# Side-chain choices at a nanobody interface

The target is the beta subunit of a C-deglycosylation enzyme from Alphaproteobacteria.

Target sequence: MMDNKMICTEQFENVVEEGKAVGFSFLGRLPYYRGLGLSMVEDIQVSVDGEQIAREDVRFSVRGKTYTLDEMETVYDDRWNFGEKATIIALKEGGLTPGKHKIEFAVRMRVSYLPFVPTTKDTKELDLAA

Starting nanobody, numbered sequentially rather than by an antibody scheme: EVQLVESGGGLVQPGGSLRLSCAASGRTDSIVMNGWFRQAPGKGRELVASIFVFIGVEYYPDSVEGRFTISRDNAKRMVYLQMNSLRAEDTAVYYCAAVVDFYGDPPSLYWGQGTQVTVSS

The predicted pose of the binder on its target:
Amino acid sequence: MMDNKMICTEQFENVVEEGKAVGFSFLGRLPYYRGLGLSMVEDIQVSVDGEQIAREDVRFSVRGKTYTLDEMETVYDDRWNFGEKATIIALKEGGLTPGKHKIEFAVRMRVSYLPFVPTTKDTKELDLAA
Amino acid sequence: EVQLVESGGGLVQPGGSLRLSCAASGRTDSIVMNGWFRQAPGKGRELVASIFVFIGVEYYPDSVEGRFTISRDNAKRMVYLQMNSLRAEDTAVYYCAAVVDFYGDPPSLYWGQGTQVTVSS
């Protein structure tokens, strides 16, 4: 049974490059009833503790490949598969402090067969381990 | 082959509440998404709530978030929109919508006939 939540509670962690925290990541569940081509992901919005992460600071990663949101717009040969969790990366200098953080996560999708842009949202308090 | 019939519209004072209902009939077991839209005079039809049937994820635009709630009763083939803290700008015709997907054809979108909501002193 699939949970109606998009934000996963496991693998909420800082992203470290060359020993320095450069942001944080969490797992996001596919927010659509079928798989999406990556070019169908119009926008991903992330907020932490009420602070919205700039679009250019969000990254999307599946199966070892990481994209900026602008790069995803032209990825016609890869997919966010049904049932697949993606790593959502938010660049934020210094990462997050250990403890509880409120994450807001929204995905906006472009689908040609609908007369509107589907958007899905989730909000969850996650606990960053020390 | 899905028919949708809205009900529950009416006149309400600012700050009041209404609950809209949408009865679905026909081949409803392939509905993958339900939504509520509204259209004010001279404006386009805009989404005010959606829900994906299998994953249960809901969406609301900022203009109604915290005030409107979509829900489903699958056994009764009903979709609801609970509207609280109504404002004059919520005045519109409200439409129920369903997306039907058989996975071998393009998804189909079905609309109800609409129900009027008027928020006025």

Every structure here is predicted, and every binding outcome is inferred from those structures rather than measured.

## 1. F52V and V99F

With F52V in CDR2 and V99F in CDR3, the candidate scores below the starting design, which remains the template for further substitutions.

In the template, binder F52 rests against target Y32, Y33 and T120, while binder V99 touches target L114. The candidate has no reliable predicted placement. Valine may be too short to replace a ring against those tyrosines, but the two substitutions cannot be judged separately.

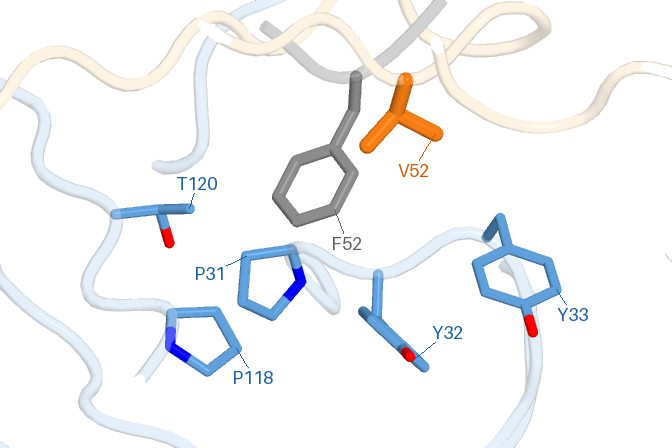
F52V beside target P31, Y32, Y33, P118 and T120, with the old side chain gray, the new one orange and target residues blue. Dashes in these pictures mark polar contacts in a single prediction; a bond that most other predictions lack is treated as absent in the text.

## 2. I55N and V57L

The CDR2 pair I55N and V57L is predicted to be helpful, and this candidate becomes the template.

Binder I55 lies against target P31 and Y32, whereas the polar N55 finds no consistent partner. Binder L57 keeps valine's contacts with target M6 and T120 and also reaches K5. Nearby, binder F54 gains contact with target Y32. Leucine's extra length and this aromatic packing may together outweigh the lost isoleucine contacts.

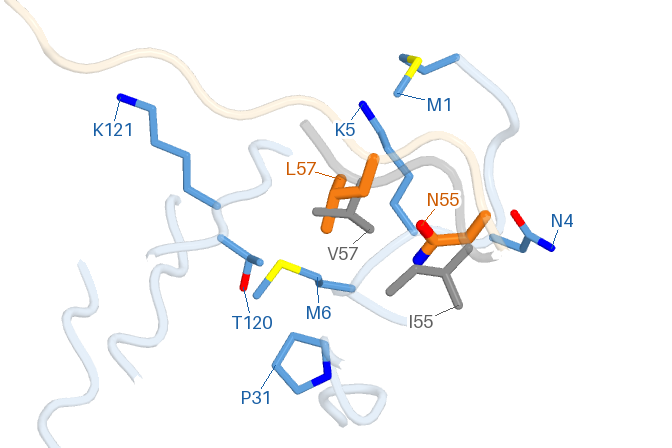
I55N and V57L near target K5, M6, P31 and T120.

## 3. F52N and F54V

Together, F52N and F54V are strongly disfavored by the calculation, and neither is kept.

Binder F52 meets target Y32 and T120, and binder F54 sits among target P31, Y32, Y33 and F82. Without these CDR2 rings, the nanobody cannot be placed with confidence. A small amide and a short branched side chain probably cover this aromatic patch poorly.

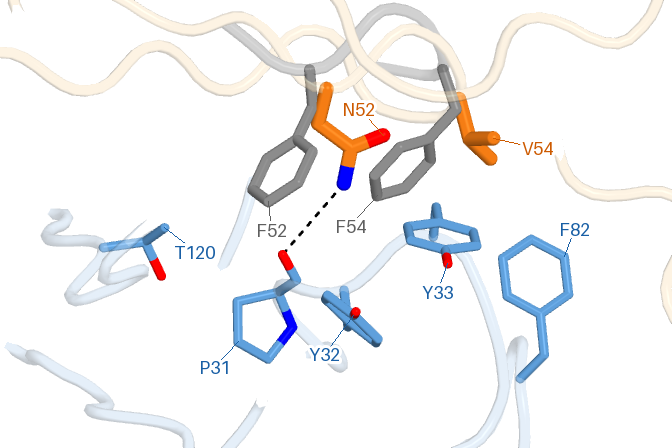
F52N and F54V with target P31, Y32, Y33, F82 and T120.

## 4. D29S, F54R and L109M

The candidate carrying D29S, F54R and L109M is expected to be a weaker binder, so the template stands.

Binder position 29, in CDR1, has no lasting contact either way. Binder R54 retains target F82 but gives up P31, Y32 and Y33, suggesting that a flexible, charged chain replaces the ring poorly. In CDR3, M109 keeps target P115 and adds F116, apparently without making up the loss.

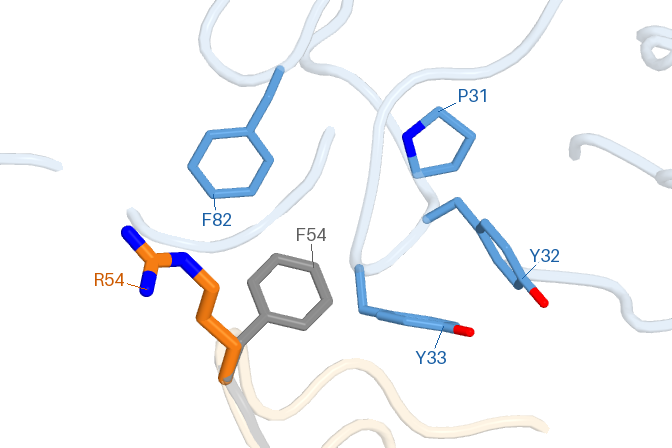
F54R alongside target P31, Y32, Y33 and F82.

## 5. F54Y and D101F

Combining F54Y with D101F is predicted to be very harmful, and both are dropped.

In the template's CDR3, D101 forms a salt bridge with target R34 and both touches and hydrogen-bonds to target Y33. Phenylalanine can supply neither polar interaction, whereas tyrosine at binder position 54 preserves a ring. D101F is therefore the likelier culprit, although the modelled complex is too uncertain to show new contacts.

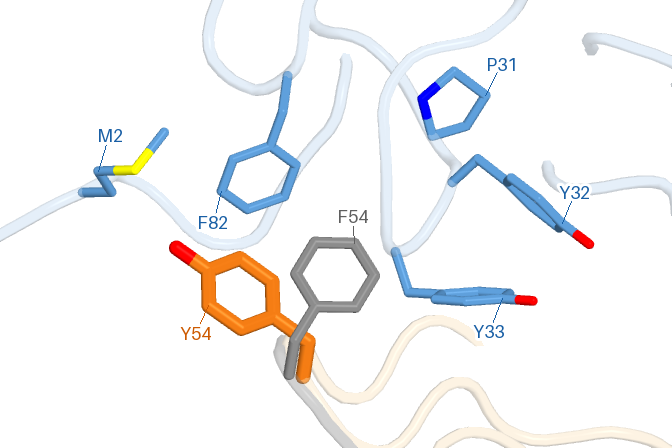
F54Y near target M2, P31, Y32, Y33 and F82.

## 6. F54Y and E58A

Paired with E58A, F54Y is predicted to be harmless: the candidate scores about level with the template, which is retained.

Binder Y54 still lies against target Y32 and Y33, trading the packing on P31 and F82 for hydrogen bonds to the target backbone at L30 and Y32. Binder position 58 has no regular partner before or after. This apparent tolerance of tyrosine strengthens the case against D101F in candidate 5.

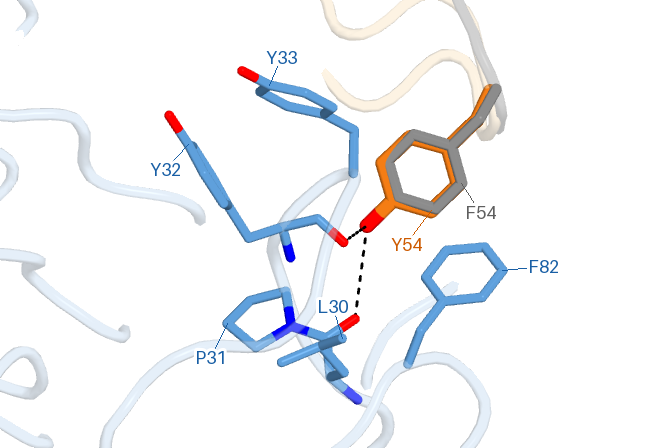
F54Y with target L30, P31, Y32, Y33 and F82.

## 7. V32E, D101N and L109F

With V32E, D101N and L109F, the candidate scores far below the template and is set aside.

In the template, binder V32 in CDR1 touches target Y33, binder D101 engages target Y33 and R34, and binder L109 meets target P115. No dependable arrangement emerges for the candidate. Asparagine resembles aspartate but lacks the charge for a salt bridge, which may matter here. A new charge beside the target's tyrosine ring, or extra bulk at binder position 109, could also contribute.

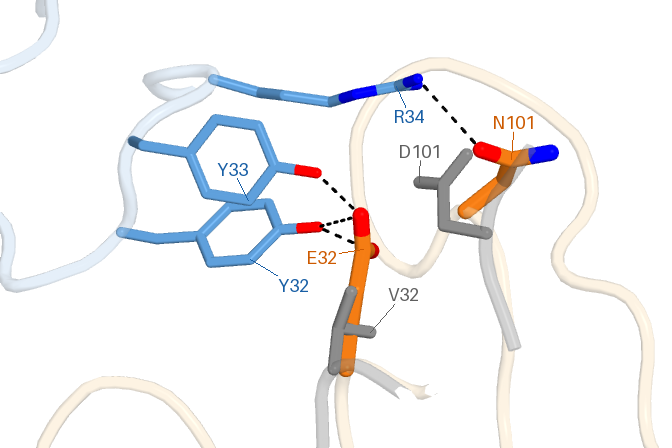
V32E and D101N beside target Y32, Y33 and R34.

## 8. L57R and Y103S

L57R and Y103S give a candidate expected to be a much weaker binder, leaving the template unchanged.

Binder L57 lies against target K5, M6 and T120, and binder Y103, in CDR3, against target Y33. The candidate's placement is uncertain. Arginine would bring positive charge near a target lysine, and serine would remove an aromatic contact, so either could be costly.

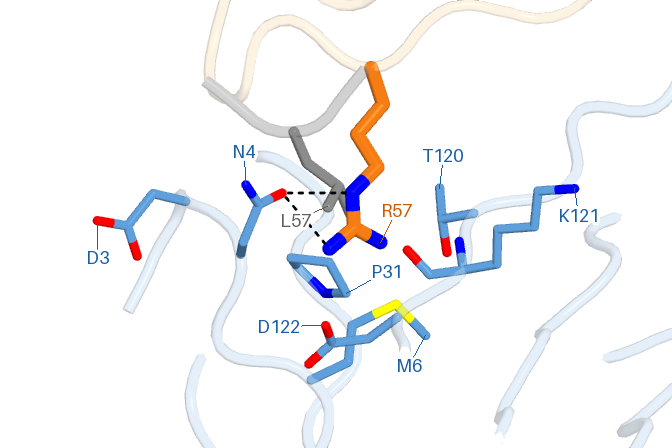
L57R among target D3, N4, M6, P31, T120, K121 and D122.

## 9. G56I, D101T and Y103S

The combination of G56I, D101T and Y103S is disfavored by the calculation and is not carried forward.

Binder G56, in CDR2, has no stable contact, but binder D101 and Y103 both engage target Y33, and the aspartate also pairs with target R34. Losing that charge and ring plausibly explains why no convincing complex is predicted. The contacts do not explain why the setback is smaller than for candidate 8.

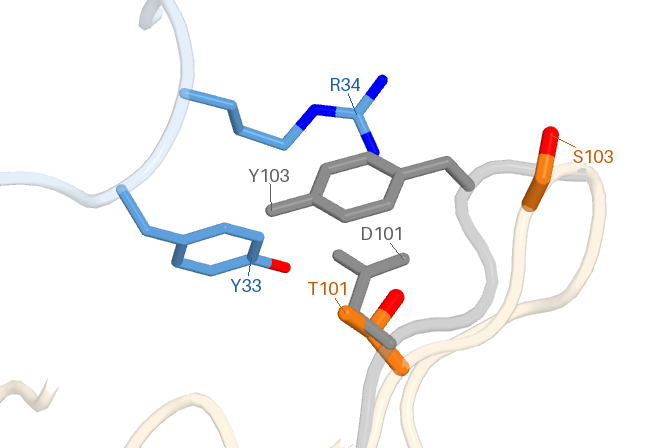
D101T and Y103S next to target Y33 and R34.

## 10. F52W and V99W

F52W and V99W together are strongly favored by the calculation, and both enter the template.

Where binder F52 touches target Y32 and T120, W52 spans target Y32, Y33, Y113, L114 and P118, bridging two loops. Binder W99 keeps target L114 and adds both packing against Y113 and a hydrogen bond to its backbone. Tryptophan's broad ring and NH donor appear well suited to this site, though neither substitution is tested alone.

The nanobody also shifts. Binder M33, L47 and Y59 gain contacts with target L114, P115 and F116, respectively. Meanwhile binder F37 leaves target F116, and binder L57 leaves target K5 and M6.

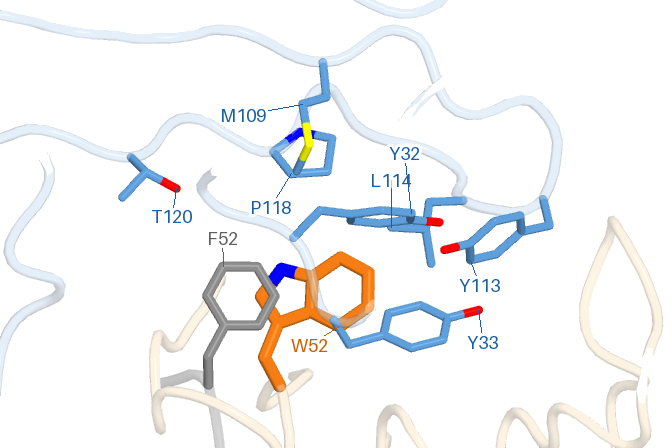
F52W with target Y32, Y33, M109, Y113, L114, P118 and T120.

## 11. G104Y, D105G and P106A

Carrying G104Y, D105G and P106A in CDR3, this candidate scores above the template and replaces it.

Binder G104's backbone hydrogen bond to target R34 disappears, as does binder P106's contact with target Y113, and neither replacement finds a steady partner. Binder position 105 merely grazes the target, at M40 before and R34 after. These local contacts do not explain the gain. Binder Y103 does pick up packing against target Y33, so the altered loop may position it better.

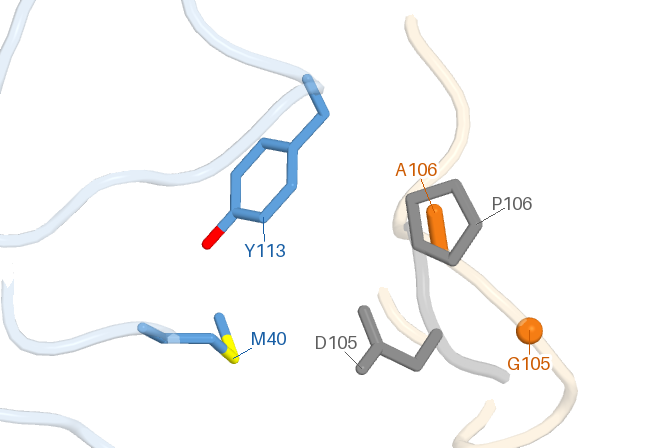
D105G and P106A near target M40 and Y113.

## 12. M33V, Y103D and P107M

M33V, Y103D and P107M are jointly predicted to be very harmful, so the template stays.

Binder position 33, in CDR1, keeps its contact with target L114. Binder M107 retains proline's partner, target Y113, and adds Y33. However, binder D103 loses the tyrosine's packing against target Y33 and R34, and binder W52 loses target Y33 and Y113. The damage may thus come from removing one ring and disturbing another.

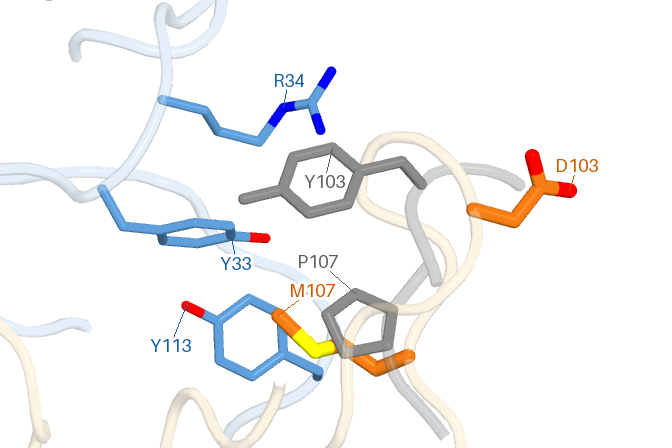
Y103D and P107M beside target Y33, R34 and Y113.

## 13. G56D and P107N

With G56D and P107N, the nanobody is expected to be a far weaker binder, and neither substitution is adopted.

Binder G56 only brushes target M1, while binder P107 rests on target Y113. The candidate's contacts cannot be read reliably. Glycine permits unusual backbone angles and proline restricts them, so either replacement could alter the shape of a binding loop.

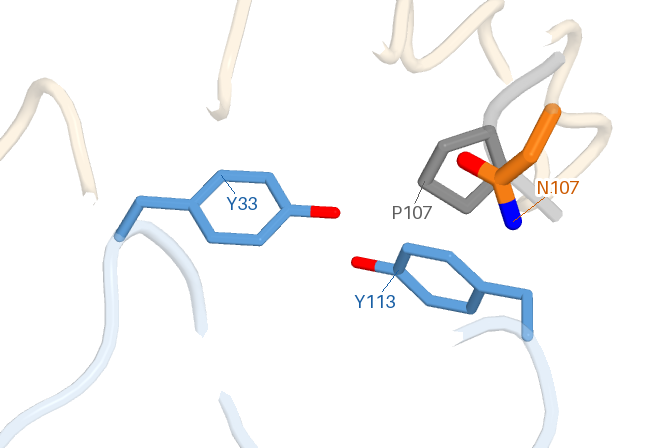
P107N with target Y33 and Y113.

## 14. L57T, Y59F and P107I

The candidate with L57T, Y59F and P107I scores far below the template and is discarded.

Binder L57, Y59 and P107 contact target T120, F116 and Y113, respectively, and their replacements yield no trustworthy placement. Every candidate that replaces binder P107 has fared much worse, hinting that its compact, rigid ring matters, but each also carries other substitutions.

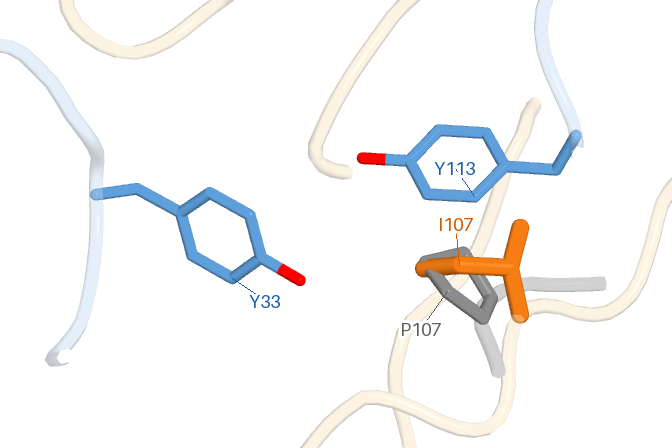
P107I alongside target Y33 and Y113.

## 15. W52M, L57V and Y59I

In CDR2, the set W52M, L57V and Y59I is heavily disfavored by the calculation, and the template is kept.

Binder W52 bridges the target loops bearing Y33 and Y113, while binder L57 and Y59 meet target T120 and F116. The replacements are all hydrophobic but smaller, and the prediction settles on no clear binding mode. Hydrophobicity alone seems insufficient without reach and flat ring surfaces.

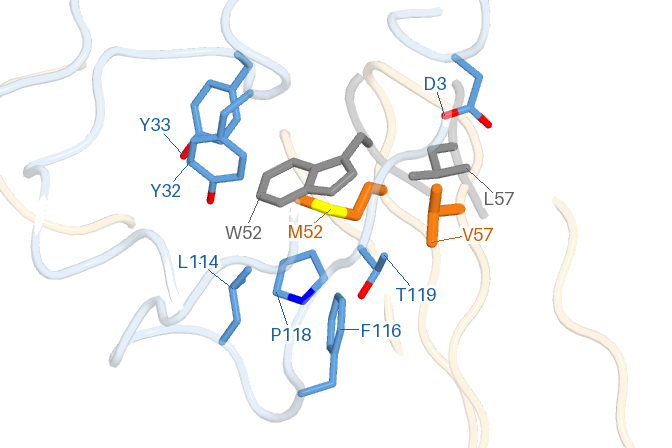
W52M and L57V near target Y32, Y33, L114, F116, P118 and T119.

## What this target wants from a binder

Candidate 11 is the best overall and scores far above the starting design. It carries F52W, I55N, V57L, V99W, G104Y, D105G and P106A, and its interface is predicted with confidence.

Final sequence: EVQLVESGGGLVQPGGSLRLSCAASGRTDSIVMNGWFRQAPGKGRELVASIWVFNGLEYYPDSVEGRFTISRDNAKRMVYLQMNSLRAEDTAVYYCAAWVDFYYGAPSLYWGQGTQVTVSS

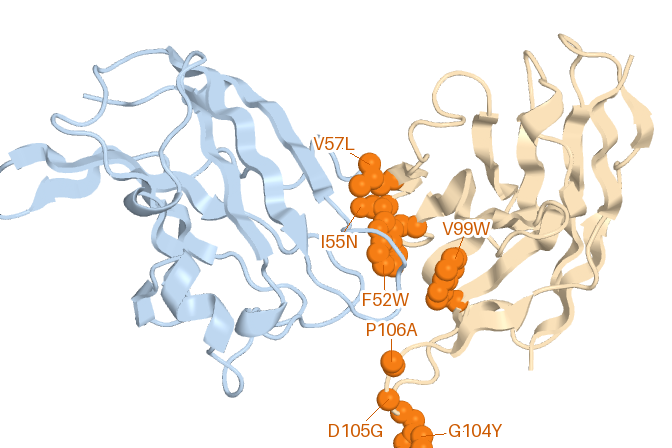
The whole final complex, with the target pale blue, the binder pale orange and side chains that differ from the start as orange spheres.

The predictions favor aromatic coverage of two target loops, P31 to R34 and Y113 to P118. Tryptophans at binder positions 52 and 99, introduced together, give the largest gain: one bridges the loops, and the other hydrogen-bonds to the backbone of target Y113. Binder position 54 appears to suit phenylalanine or tyrosine against target Y32 and Y33.

Around target Y33 and R34, the favored designs keep binder D101 for its salt bridge and hydrogen bond, and binder Y103 for its ring. Binder P107 stays against target Y113. Largely nonpolar support comes from binder V32, M33, L47, L57 and Y59, and binder N55 touches target M2 in the final model.

The calculations disfavor candidates that remove the rings at binder positions 52, 54 or 103, neutralize D101, replace G56 or P107, or put charge at positions 32 or 57. Because substitutions always come in groups here, each of these single-position preferences remains an inference.